Side-chain replacements in a nanobody against a cyanobacterial HMA domain

The target was an HMA domain-containing protein from Cyanophyceae: MVTMTLQLKVPKMACSACVNTIAKAVQSIDPAANVEADPKTKLVKIQTVKPESAIREAIADAGYPAA

The starting nanobody, numbered sequentially along its chain, was: QVQLVESGGGPVEAGGSLRLSCAASGRTSGIYAMAWFRQAPGKEREFLSVLRWKEGSTSIADSVKGRFTMSRDPAKITVYLQMNGLKPEDTAVYYCAAAIAWIKGLLPDEEAYADWGQGTQVTVSS

All structures and binding effects described here were computed, not measured.

1. With W102A+E111D+A114V engineered into the binder's CDR3, the target was predicted to find it a tighter partner, and this design became the parent. A102 kept the backbone hydrogen bonds to target strand residues V35 and A37 and the contact with E36, so these did not need the tryptophan ring. D111 retained a backbone bond to target N20 but lost that to S16. The larger V114 reached beyond N20 to target K24, a plausible benefit, although no replacement was tested alone.

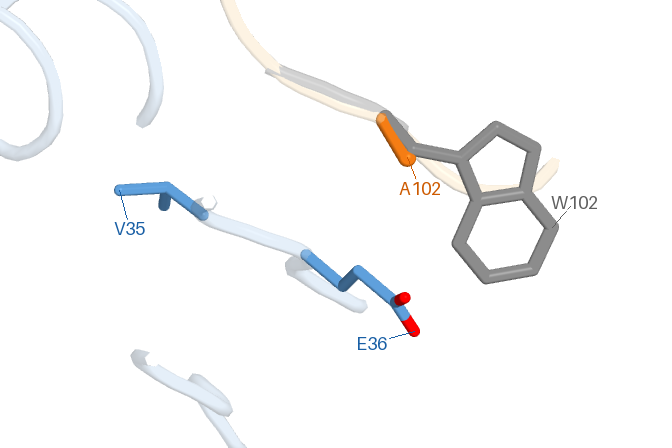
W102A beside target V35 and E36, with the old side chain gray, the new one orange and target residues blue. Only one of the repeated predictions is pictured each time, with dashes for its possible hydrogen bonds; the text follows the consensus of the predictions, so the two can differ.

2. For A102L+V114N, the predicted binding verdict was strongly unfavorable, and no reliable complex emerged. Tryptophan had fitted at 102, so size alone was an unlikely objection to leucine. A polar asparagine may have been a poor substitute for the valine lying against target N20 and K24.

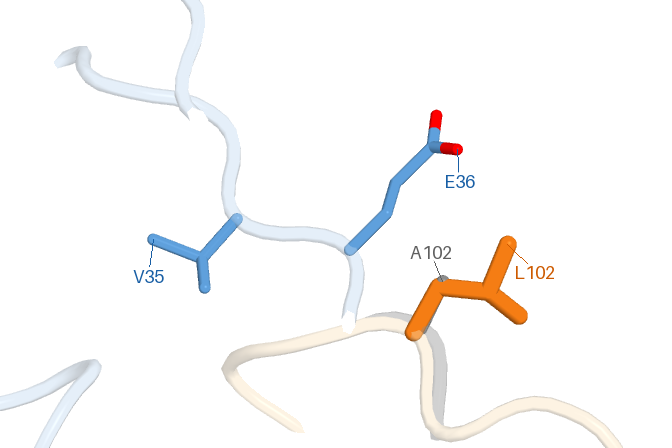
A102L near target V35 and E36.

3. The G30I+I103F+D109E variant's modelled affinity was far below the parent's, and its placement was uncertain. I103 had nestled among target S16, V19 and P39, where a rigid aromatic ring might not fit. G30, in CDR1, had only grazed the target and D109 had no steady contact, which made position 103 the likeliest cause without proving it.

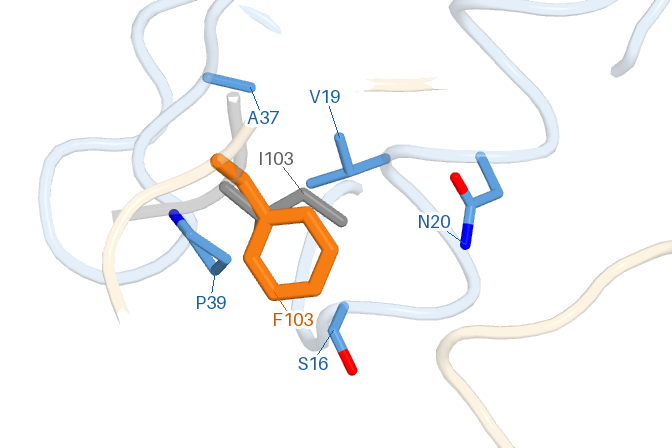
I103F among target S16, V19, N20, A37 and P39.

4. Here A101V+D111S sharply lowered predicted binding, leaving no dependable pose. A101 had rested against target V35, beside the stretch of CDR3 that paired with the target strand, and a branched side chain may have crowded that junction. D111 had bonded to target N20 through its backbone, which serine could in principle also do.

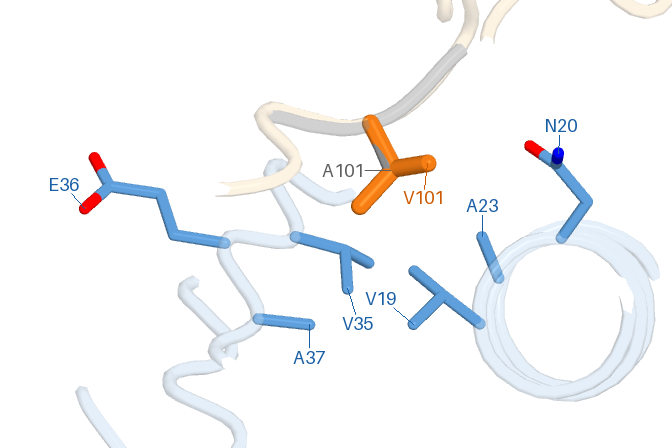
A101V with target V19, N20, A23, V35, E36 and A37.

5. Predicted affinity for the A112V+V114A variant went down. V112 formed a backbone hydrogen bond to target N20, which A112 had only brushed, but A114 no longer reached target K24. This was consistent with a useful role for the extra nonpolar bulk at 114, though the effects were not separated.

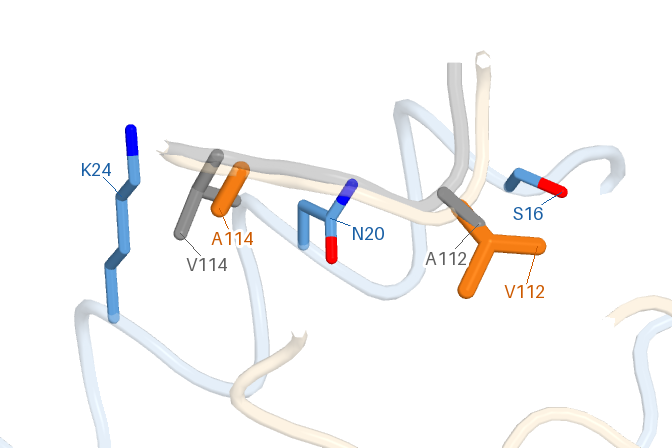
V114A and A112V beside target S16, N20 and K24.

6. Given G30D+Y113F, the binder was expected to be a much looser partner, and it could not be placed reliably. G30 had lain at the fringe of target Q27 and P31, and Y113 had scarcely met target N20. Such faint contacts did not explain the result; the added charge or the missing hydroxyl may have disturbed the loops themselves.

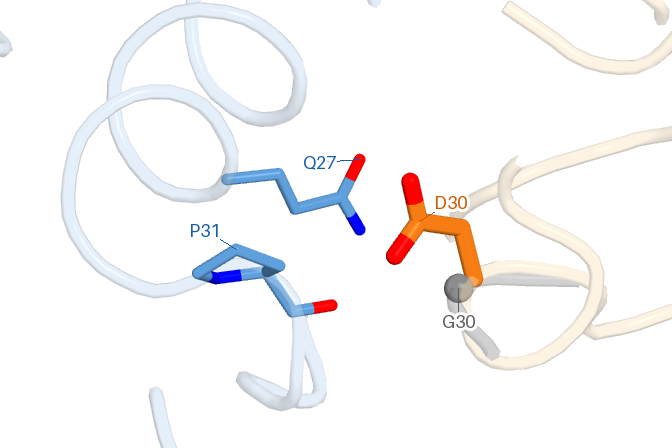
G30D near target Q27 and P31.

7. For I100V alone, the computed verdict was strongly unfavorable, with no trustworthy complex. I100 had lain across target helix residues A23 and K24 while its backbone bonded to Q27. Valine is similarly branched but one carbon shorter, suggesting that the full reach of isoleucine was needed to cover this surface.

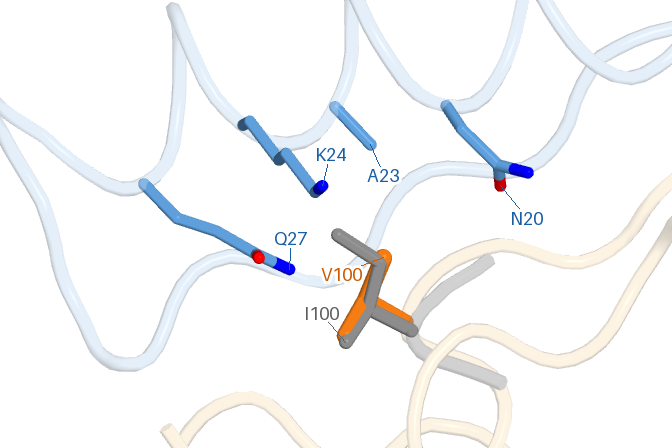
I100V facing target N20, A23, K24 and Q27.

8. The S29G+I103V variant's predicted affinity was far lower than the parent's. G29 still skimmed target P31 and A32, and V103 still met target S16, V19 and P39, so the contacts did not account for the loss. Valine may have filled the site less snugly, or glycine may have loosened CDR1.

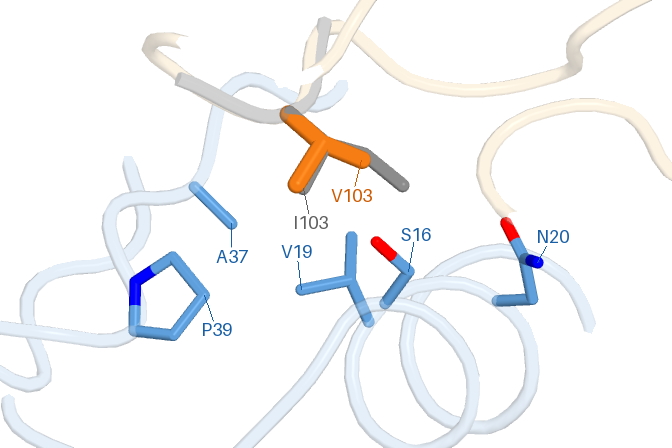
I103V among target S16, V19, N20, A37 and P39.

9. Here G30R+I103E+V114L greatly weakened modelled binding, and no convincing pose remained. Glutamate would bring a charge to the largely nonpolar site beside target V19 and P39, where shedding its water would be costly. That was a plausible cause, but the bulkier residues at 30 and 114 could also have contributed.

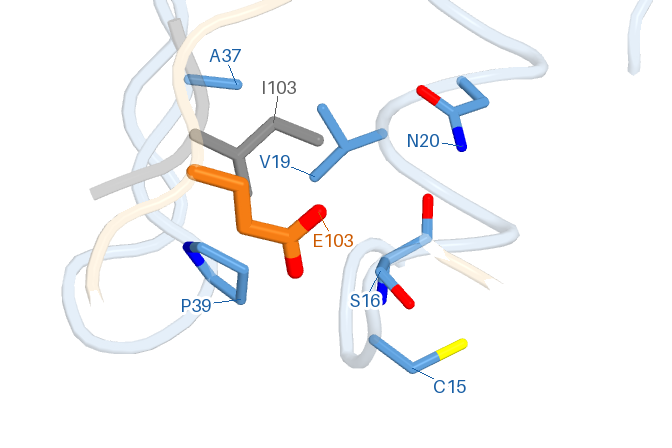
I103E among target C15, S16, V19, N20, A37 and P39.

10. Predicted affinity for the G30P+A102Y+A112V variant stayed about the same, and the parent was kept. P30 settled against target Q27, V112 bonded through its backbone to target N20, and Y102 preserved the pairing with target V35 and A37. Meanwhile D111 lost its bond to N20 and V114 its contact with target K24, so gains and losses may have cancelled.

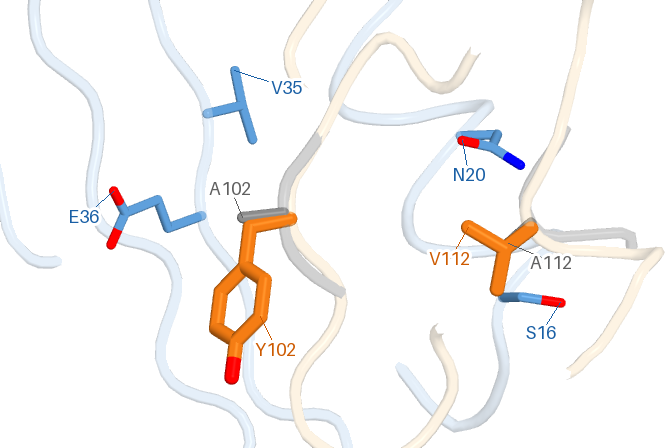
A102Y and A112V with target S16, N20, V35 and E36.

11. With K104S+A112D built in, the binder was predicted to hold the target far more loosely, and its position was unresolved. K104 had paired with the backbone of target A37 and leaned against D38. Together the replacements removed a positive charge and added a negative one, which probably suited a surface bearing target E36 and D38 poorly. Serine also offered less side chain to rest against D38.

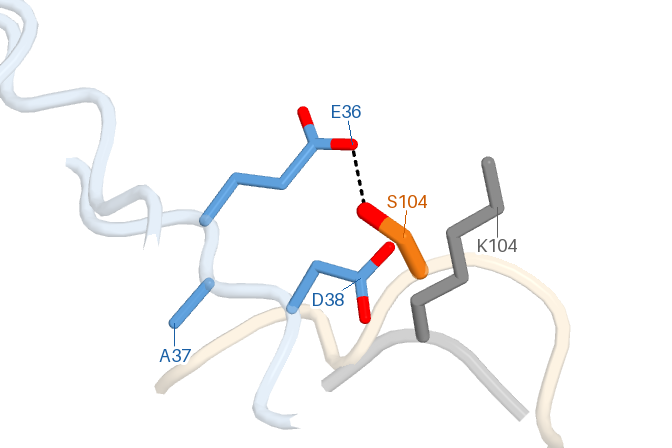
K104S beside target E36, A37 and D38.

12. For I103L+L106R, the predicted verdict was heavily unfavorable, and no credible complex was found. Leucine matches isoleucine in size but branches differently, which may have spoiled the fit against target S16, V19 and P39. Arginine also put a long, charged side chain where L106 had touched S16, so either replacement could have been responsible.

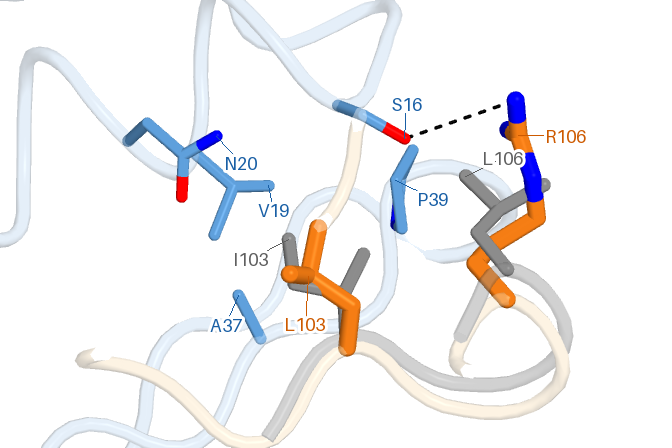
I103L and L106R, with target S16, V19, N20, A37 and P39.

13. The A112R variant's computed affinity exceeded the parent's, and it became the new parent. Like alanine, R112 made only glancing contact with target S16 and N20, so direct contacts did not explain the gain. Arginine may have acted through overall charge or by steadying the shape of CDR3.

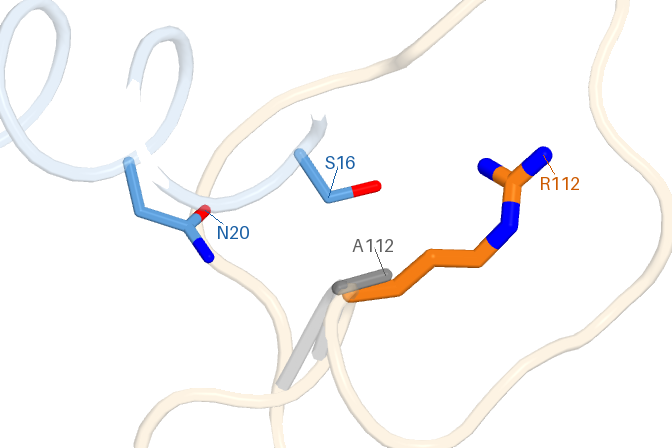
A112R near target S16 and N20.

14. Here S29Y+D109F steeply reduced predicted binding, with no settled pose. In the current parent, S29 hydrogen-bonded to the backbone of target P31 and lay against A32, and the much longer tyrosine probably could not place its hydroxyl there. D109 only brushed target S16, though exchanging it for an aromatic residue could have reshaped CDR3.

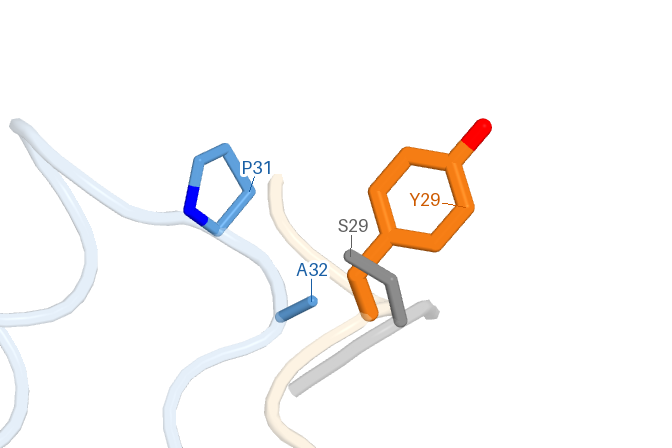
S29Y beside target P31 and A32.

15. Predicted affinity for the K104H+D111S variant went up greatly, and it became the parent. K104 had by now formed a salt bridge with target E36. H104 made a hydrogen bond there instead, keeping the backbone pairing with target A37 and the contact with D38. S111 preserved the backbone bond to target N20 while removing a negative charge. The credit could not be divided, but this tolerance of serine pointed toward A101V as the problem in design 4.

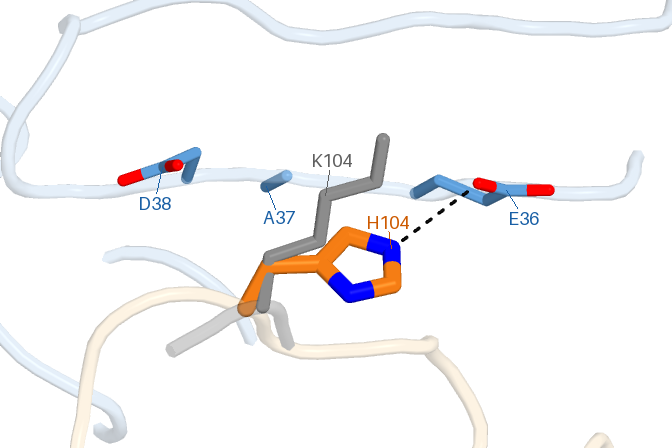
K104H beside target E36, A37 and D38.

16. Carrying I100F+L106R, the binder was expected to be a far weaker partner, and no reliable pose was obtained. Phenylalanine may have been too bulky for the helix surface at target A23 and K24. L106 had come to rest against target C15 and P39, a nonpolar patch likely ill suited to arginine. As in design 12, L106R was not tested alone.

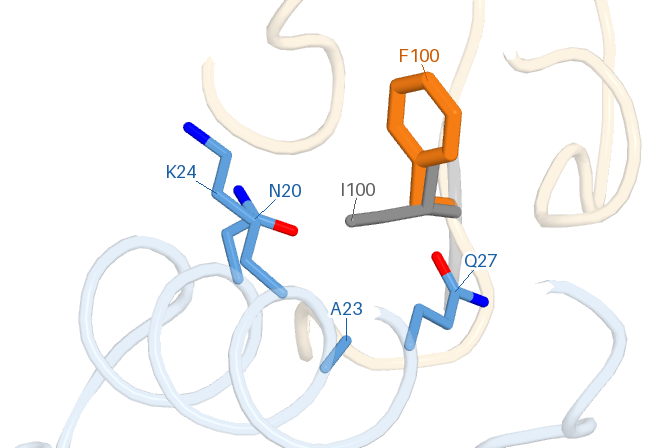
I100F, laid onto the earlier design's pose, with target N20, A23, K24 and Q27.

17. For R112V, the modelled verdict was strongly unfavorable. V112 gained a backbone bond to target N20, and S111 a hydrogen bond to target S16. However, H104 lost its bond to target E36, and L106 left target C15 and P39. Arginine therefore seemed to support contacts elsewhere in the loop, and new local hydrogen bonds did not compensate for its removal.

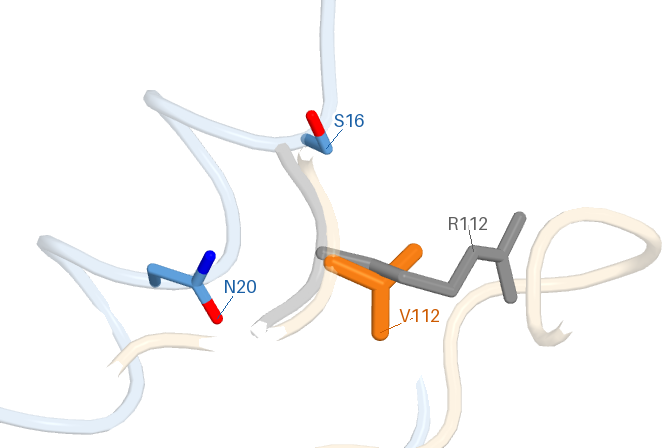
R112V near target S16 and N20.

18. The A102P variant's predicted affinity was far below the parent's, and the complex could not be modelled with confidence. Alanine, tryptophan and tyrosine had all supported backbone pairing with target V35 and A37. Proline lacks the amide hydrogen and restricts backbone geometry, so it probably broke that pairing.

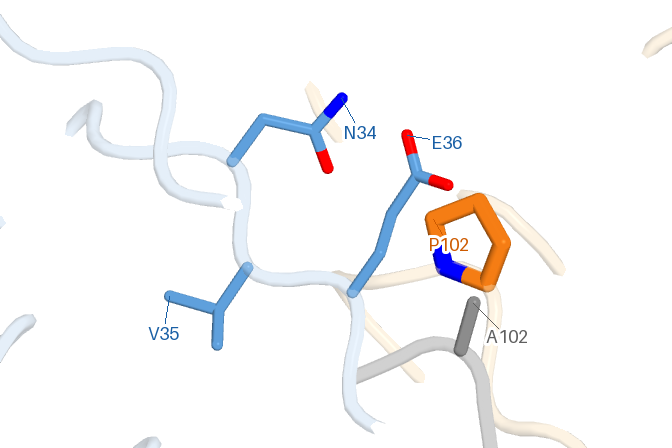
A102P beside target N34, V35 and E36.

The best overall was design 15, which carried W102A+K104H+E111S+A112R+A114V relative to the start. It had a confidently modelled interface and far better predicted binding than the starting nanobody. Its sequence was: QVQLVESGGGPVEAGGSLRLSCAASGRTSGIYAMAWFRQAPGKEREFLSVLRWKEGSTSIADSVKGRFTMSRDPAKITVYLQMNGLKPEDTAVYYCAAAIAAIHGLLPDESRYVDWGQGTQVTVSS

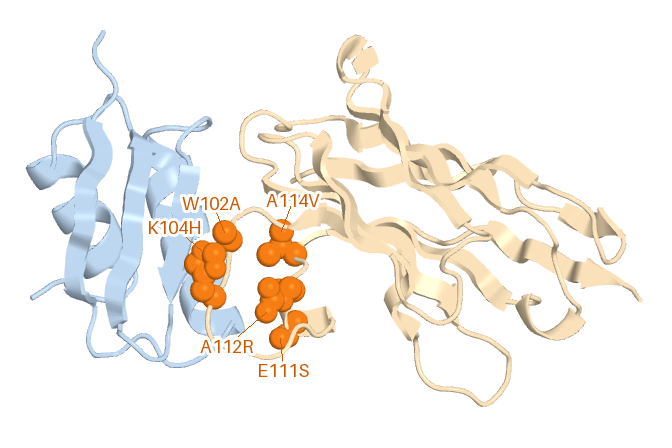
The whole final complex, with the target pale blue, the binder pale orange and side chains that differ from the start as orange spheres.

For this target, the predictions favored a CDR3 that paired with the strand at V35 to A37 while covering the neighboring helix. Binder positions 102 and 104 supplied the backbone pairing. Position 102 accepted alanine or an aromatic residue but not proline, and histidine at 104 bonded to target E36 in the best design. The favored nonpolar side chains were isoleucine at 100 against target A23 and K24, alanine at 101 against V35, isoleucine at 103 among S16, V19 and P39, leucine at 106 against C15 and P39, and valine at 114 against N20 and K24. Serine at 111 held target N20 through its backbone, arginine at 112 helped despite little direct contact, and the small S29 and G30 of CDR1 met the target around P31.

The predictions argued against shortening I100, putting proline at 102 and exchanging R112 for valine, each of which was tested alone. Every design that altered A101, I103 or L106 also fared far worse, as did those adding a negative charge or enlarging S29, although these changes always came with others and the warning is less certain.